Designing a minibinder against UPF0235 protein EYQ85_02145

Our target is the archaeal UPF0235 protein EYQ85_02145.

Target sequence: MEDCSAAINLSESGVLIAIEVQPGARHEGLVGFNEWRQRLQIAVRAPPQDGKANSSILDLFSELLELPVSRIKISSGHTSRKKTMMISESSLEEIVEKINELLHEVS

Starting binder: QRYYRLSDIELPESEYELMDPKELELIEEAKKKSSGLSFKSKKEARAYAEKNGLKMFRFNFFFEDEPILRIAIFLDEKTGEVVAGVRIQ

Backbone model:
């Protein structure tokens, strides 16, 4: 079973998820997990301009996690392909379990 | 397009930009020790690693015109040395 827990940590403000992003991709979605970098791999169609790709990433995580987008933000790396997402008012265990399910489906 | 060996693959510069120095070292060593072995799934690759006393790391790389290249790097569990770089299809 896939285990993404190393990329996902609890903080005082919420659950943090380490990701890396491919903007301008042909297909959007959760693509995989890089075990060495310990980051979830995310692809979005939006071009690399920060505002457009970042908005697409938020919408994608809202869909993937089935959470309102108001509980999701990018806490760091706004201009970088390596970003940290923050999910507020959520259980670490719930988030890890959901993402592991999704990773199993894309493998 | 199918690739048979990790050494046959030229990763785009954008992937190298994401690597820290240790990751780069690991990838380059795996390319030198590229194997003709390939696996249809990460489960098969992990089972092979466990049977042979190897530690496995999975890497996914983006290509410009290709979907994700999936590879595994096997390290000797006792020494930590890279034993092989292999494809996961």

Every structure and binding outcome here is a computer prediction rather than a measurement.

Once we make Glu23→His/Phe59→Met in the binder, binding is expected to fall far below that of the parent, our best design so far. Glu23, in the second helix, lies against the target's Trp36 and forms a salt bridge with its Arg37, while Phe59, in the first strand, also touches Trp36. The mutant has no reliable docked structure. Losing a charge pair and an aromatic partner at one target loop could explain this, but we cannot divide the blame.

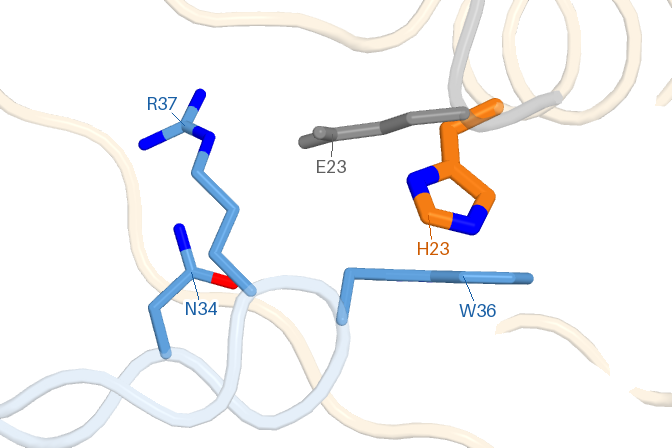
Glu23→His near the target's Asn34, Trp36 and Arg37, with the old side chain gray, the new one orange and target residues blue. Here and below, any dashes link polar atoms that lie close in one sampled model; the text follows the consensus of the predictions, so the two can differ.

With Lys22→Trp/Phe62→Leu, the binder is predicted to hold the target far more loosely. In the parent, Lys22 of the second helix grazes the target's Trp36, and Phe62, in a loop, rests on the target's Gln22 and Val31. Again no dependable pose emerges, so there are no new contacts to explain the loss.

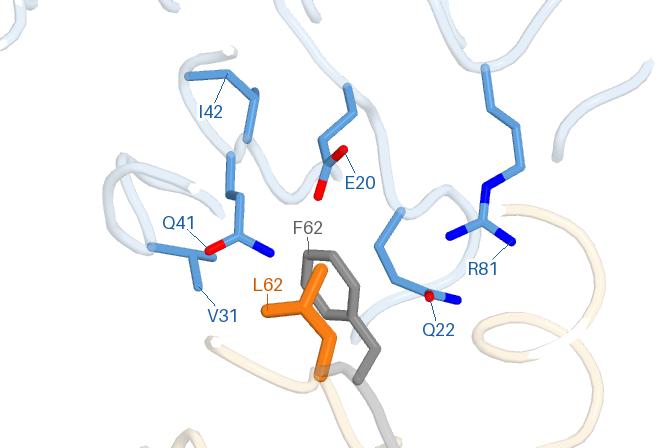
Phe62→Leu amid target residues including Gln22, Val31 and Gln41.

One would expect Lys42→Gln/Arg58→Lys to bind more tightly than the parent. In the third helix, Lys42 pairs with the target's Glu2 and hydrogen bonds to its Ser107, whereas Gln42 simply rests against Glu2. In the first strand, Lys58 keeps arginine's salt bridge to Glu2 and backbone hydrogen bond to the target's Glu35, but gives up the Glu35 salt bridge. The binder's Asn60 now touches the target's Val31. These contacts do not readily explain the gain, and both edits go forward in the new parent.

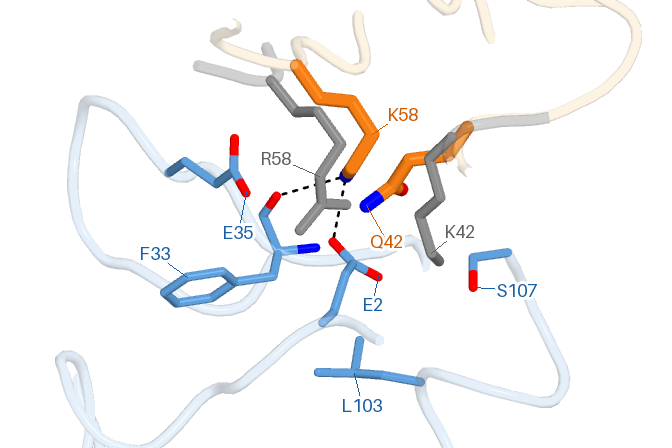
Arg58→Lys and Lys42→Gln beside the target's Glu2, Glu35 and Ser107.

According to the prediction, Phe62→Leu on its own binds better than the parent. Phenylalanine touches the target's Gln22, Val31 and Ala43, and leucine keeps only Gln22. Elsewhere, the binder's Ser14 gains a hydrogen bond to Gln22, its Glu17 pairs with the target's Arg81, and its Asn60 trades the Val31 contact for a hydrogen bond to the backbone of the target's Phe33. Perhaps the smaller side chain lets these polar groups settle into place. We keep Leu62, and Trp22 becomes the likelier cause of the earlier loss, although the parent was different then.

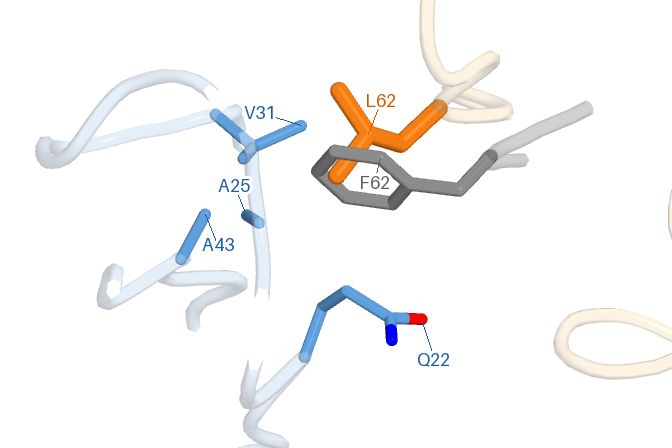
Phe62→Leu near the target's Gln22, Val31 and Ala43.

Predicted affinity after Leu18→Met/Leu26→Phe/Leu75→Phe stands above the parent's. In the first helix, Met18 retains leucine's packing against the target's Arg81 and Lys82 and reaches its Glu20, while losing the Arg37 contact and a backbone hydrogen bond to Lys82. Phe26, in the second helix, meets the target's Trp36 as leucine did, possibly with a broader face. Position 75, in the second strand, has no lasting target contact either way. The binder's Gln42 also gains a hydrogen bond to the target's Ser107. All three edits join the parent, with no way to credit just one.

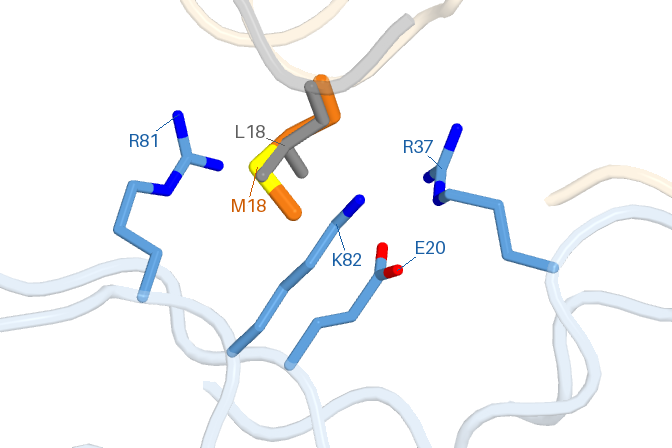
Leu18→Met among the target's Glu20, Arg37, Arg81 and Lys82.

As for Met18→Pro/Asp65→Glu, modelled binding suffers badly. Pro18 loses methionine's hold on the target's Glu20, Arg81 and Lys82, and proline may also distort the helix. In a binder loop, Asp65 forms a salt bridge with the target's Arg26, but the longer Glu65 hardly reaches that partner despite carrying the same charge. The parent stays.

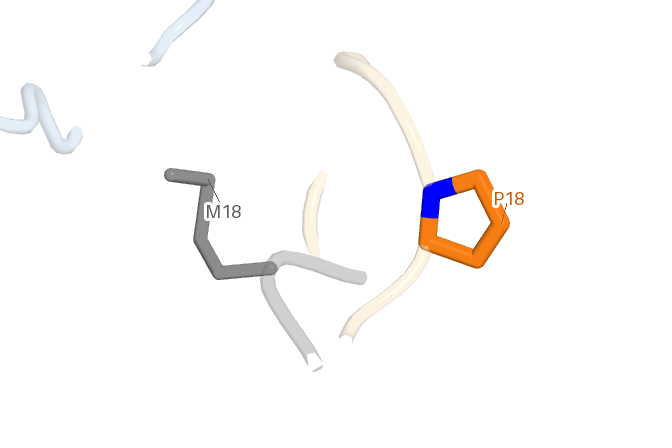
Met18→Pro, with the old binder laid onto the new pose and no target residue near enough to draw.

Once Met18→Asp is made alone, binding is expected to decrease. A negative charge might seem suited to the target's Arg37, Arg81 and Lys82, yet aspartate only brushes them. Methionine's packing is gone, which suggests that this position needs a greasy side chain long enough to lie along the stems of the charged residues.

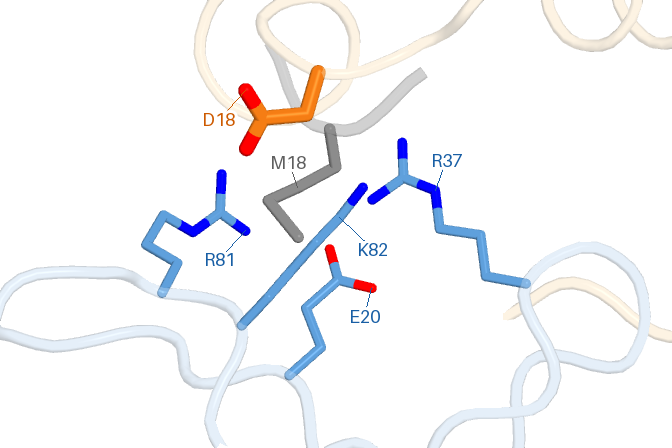
Met18→Asp near the target's Glu20, Arg37, Arg81 and Lys82.

With Phe26→Gln/Asn60→His, the predicted grip is much looser. Gln26 replaces aromatic packing on the target's Trp36 with a hydrogen bond. His60, in the first strand, keeps the backbone hydrogen bond to the target's Gln41 but loses asparagine's other bonds to Gln41 and the Phe33 backbone. The binder's Gln42 loses hydrogen bonds too, and new salt bridges from its Glu15 and Glu23 apparently cannot compensate.

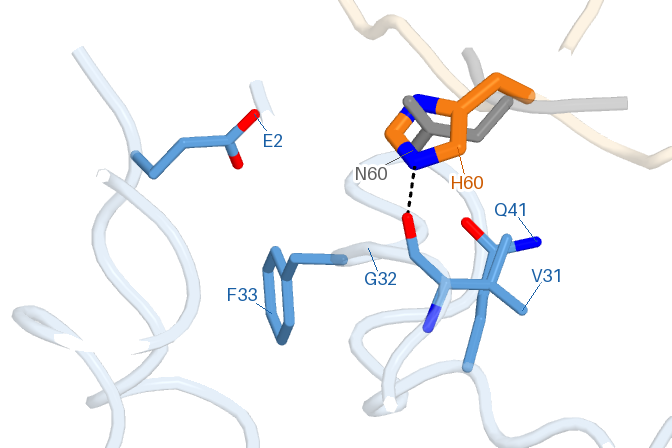
Asn60→His beside the target's Val31, Gly32, Phe33 and Gln41.

One would expect Arg46→Leu/Glu64→Asp to bind more weakly than the parent. Arg46, in the third helix, lies against the target's Met1 and Glu2 and pairs with its Glu35. Leucine merely skims Met1, and the binder's Gln42 loses hydrogen bonds to Glu2 and Ser107. Loop position 64 scarcely meets the target's Arg26 with either acid, so arginine is the likelier loss.

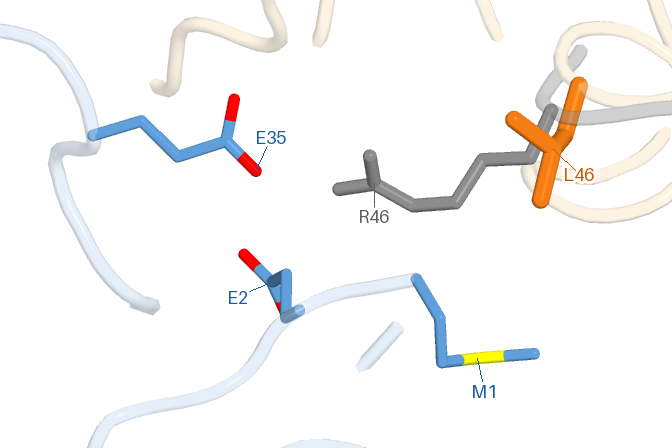
Arg46→Leu near the target's Met1, Glu2 and Glu35.

According to the prediction, Phe26→Leu/Arg46→Lys/Gly85→Val binds far worse than the parent. Leu26 still contacts the target's Trp36, but Lys46 makes only glancing contact with its Met1, Glu2 and Glu35. Positive charge alone does not preserve the salt bridge here, perhaps because it needs arginine's reach. Position 85, in the third strand, stays clear of the target, though valine in place of glycine could strain the binder's fold.

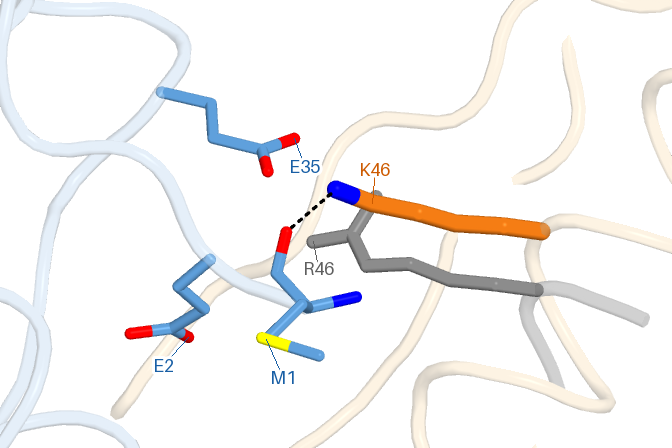
Arg46→Lys near the target's Met1, Glu2 and Glu35.

Computed affinity after Glu17→Ile/Phe57→Val falls below the parent's. Ile17, in the first helix, gives up glutamate's salt bridge to the target's Arg81 and finds no steady replacement. Val57, in the first strand, still touches the target's Glu35 and Trp36, but offers less surface than phenylalanine. Either edit could contribute.

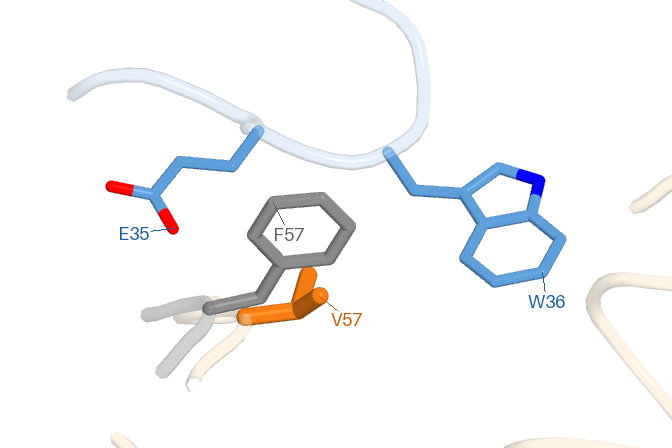
Phe57→Val against the target's Glu35 and Trp36.

In the case of Glu23→Tyr/Ile68→Lys, predicted binding suffers severely. Tyrosine removes the charge that pairs with the target's Arg37, and lysine puts a charge where the binder's loop residue Ile68 rests on the target's hydrophobic Val31. No trustworthy pose results, as happened when Glu23 was replaced before, though each time a second edit came along.

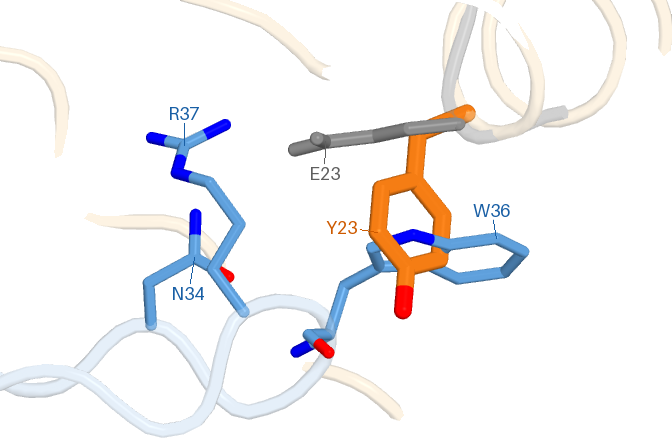
Glu23→Tyr, with the mutant laid onto the parent's pose, near the target's Asn34, Trp36 and Arg37.

Once Glu17→Trp is introduced, binding is expected to weaken. The large ring only grazes the target's Arg81, where glutamate makes a salt bridge. This single edit, together with the isoleucine mutant, suggests that charge pairing matters more here than hydrophobic bulk.

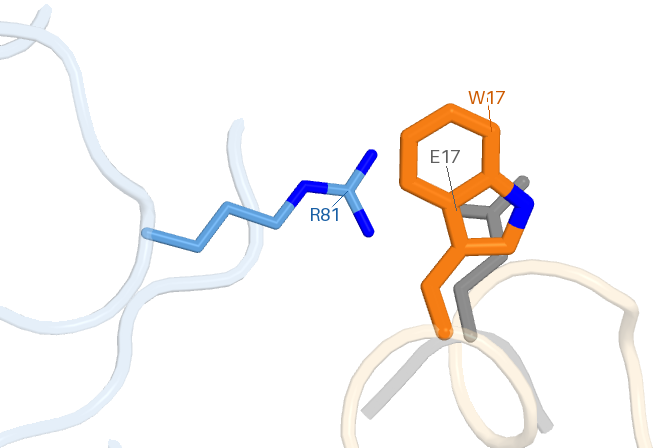
Glu17→Trp beside the target's Arg81.

With Phe57→Arg, the binder is modelled to hold on more loosely. Arginine still lies against the target's Glu35 and Trp36 but gains no salt bridge, and the binder's Gln42 loses a hydrogen bond to the target's Glu2. As with valine, contact survives, so the aromatic ring probably just fits this surface better.

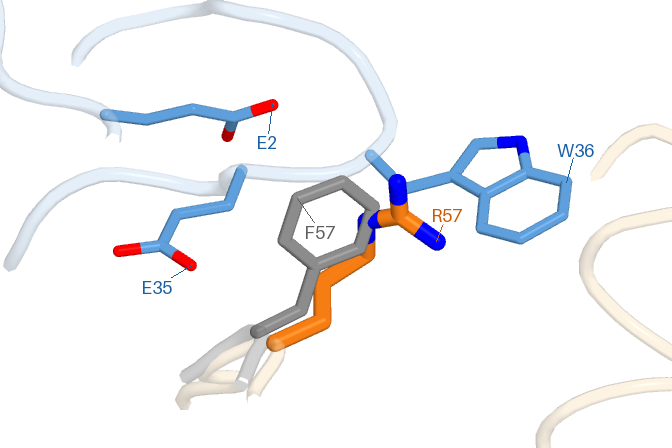
Phe57→Arg near the target's Glu2, Glu35 and Trp36.

One would expect Phe26→Met/Arg46→Phe/Asp65→Lys to bind far more weakly. Met26 stays on the target's Trp36, but Phe46 loses the salt bridge to its Glu35 and only brushes its Met1. Lys65 brings a like charge toward the target's Arg26, ending that pairing too. The binder's Glu17 also loses its bridge to Arg81, and a new one from its Lys55 to Glu35 seems too little to offset all this.

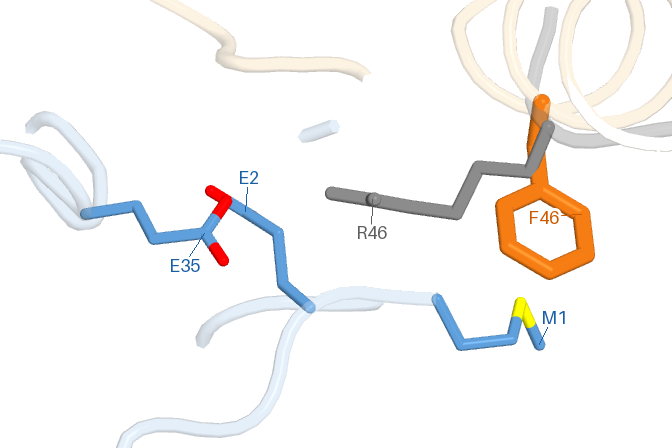
Arg46→Phe near the target's Met1, Glu2 and Glu35.

According to the prediction, Asp20→Trp/Phe26→Leu binds much worse than the parent. In a binder loop, Asp20 hardly meets the target's Trp36, whereas Trp20 presses against both Trp36 and Arg37. Leu26 keeps its Trp36 contact. Yet the binder's Glu17 loses the target's Arg81, and its Phe57 loses Glu35, so the added bulk may shift the binder, or the smaller residue at 26 may seat it less well.

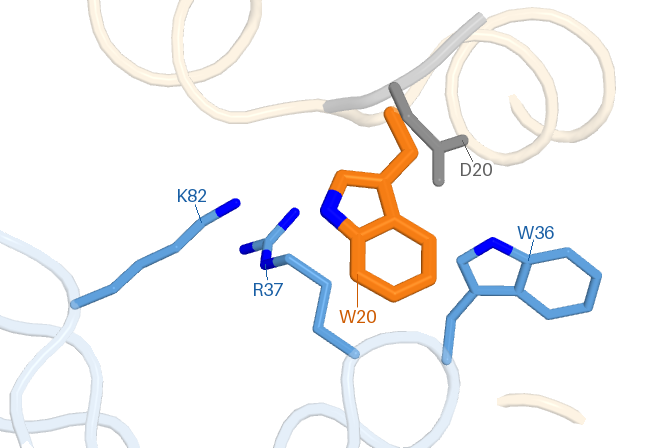
Asp20→Trp beside the target's Trp36, Arg37 and Lys82.

Predicted affinity after Gln42→Ile sits below the parent's. Glutamine hydrogen bonds to the target's Glu2, including its backbone, and to Ser107. Isoleucine's side chain cannot make those bonds and only skims Ser107, which likely accounts for the drop.

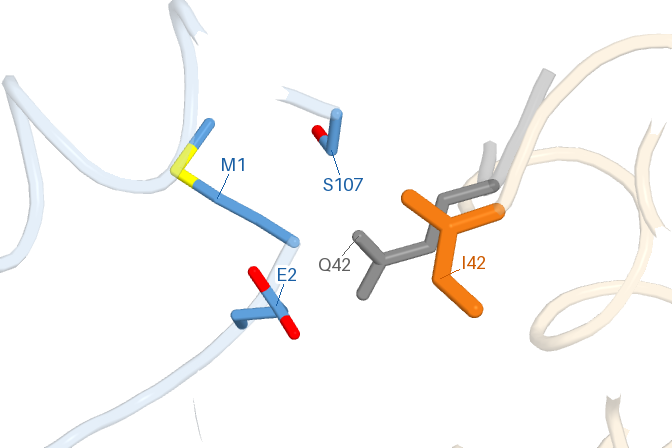
Gln42→Ile near the target's Met1, Glu2 and Ser107.

The best design overall is therefore the parent carrying Leu18→Met/Leu26→Phe/Lys42→Gln/Arg58→Lys/Phe62→Leu/Leu75→Phe. It has a confidently modelled interface and is predicted to bind far better than the starting design.

Final binder: QRYYRLSDIELPESEYEMMDPKELEFIEEAKKKSSGLSFKSQKEARAYAEKNGLKMFKFNFLFEDEPILRIAIFFDEKTGEVVAGVRIQ

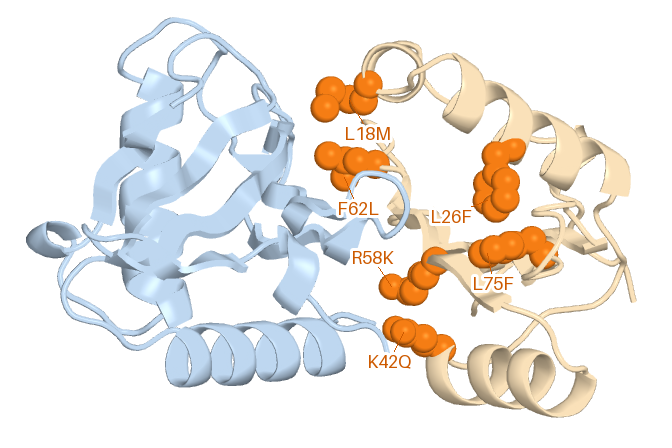
The final complex, with the target pale blue, the binder pale orange and the side chains that differ from the start as orange spheres.

So what does this target want? The predictions favor surrounding its Trp36 with aromatic side chains at binder positions 26, 57 and 59, although only Phe57 is tested alone. They favor a long hydrophobic residue, Met18, against the target's Arg81 and Lys82, leucine over phenylalanine at 62, and retaining Ile68 on the target's Val31.

Around that packing, they favor well-placed polar partners. The binder's Glu17, Glu23 and Asp65 meet the target's Arg81, Arg37 and Arg26 respectively, while its Arg46 and Lys58 meet the target's Glu35 and Glu2. Gln42 and Asn60 on the binder supply hydrogen bonds. Single edits support Glu17 and Gln42, and the case for the others rests on combined edits.

The predictions argue against replacing these polar partners with hydrophobic bulk, putting aspartate or proline at 18, and, less certainly, adding tryptophan at 20 or 22. Even a swap that keeps the charge, at 46 or 65, can lose a modelled salt bridge, so reach and shape deserve as much attention as charge.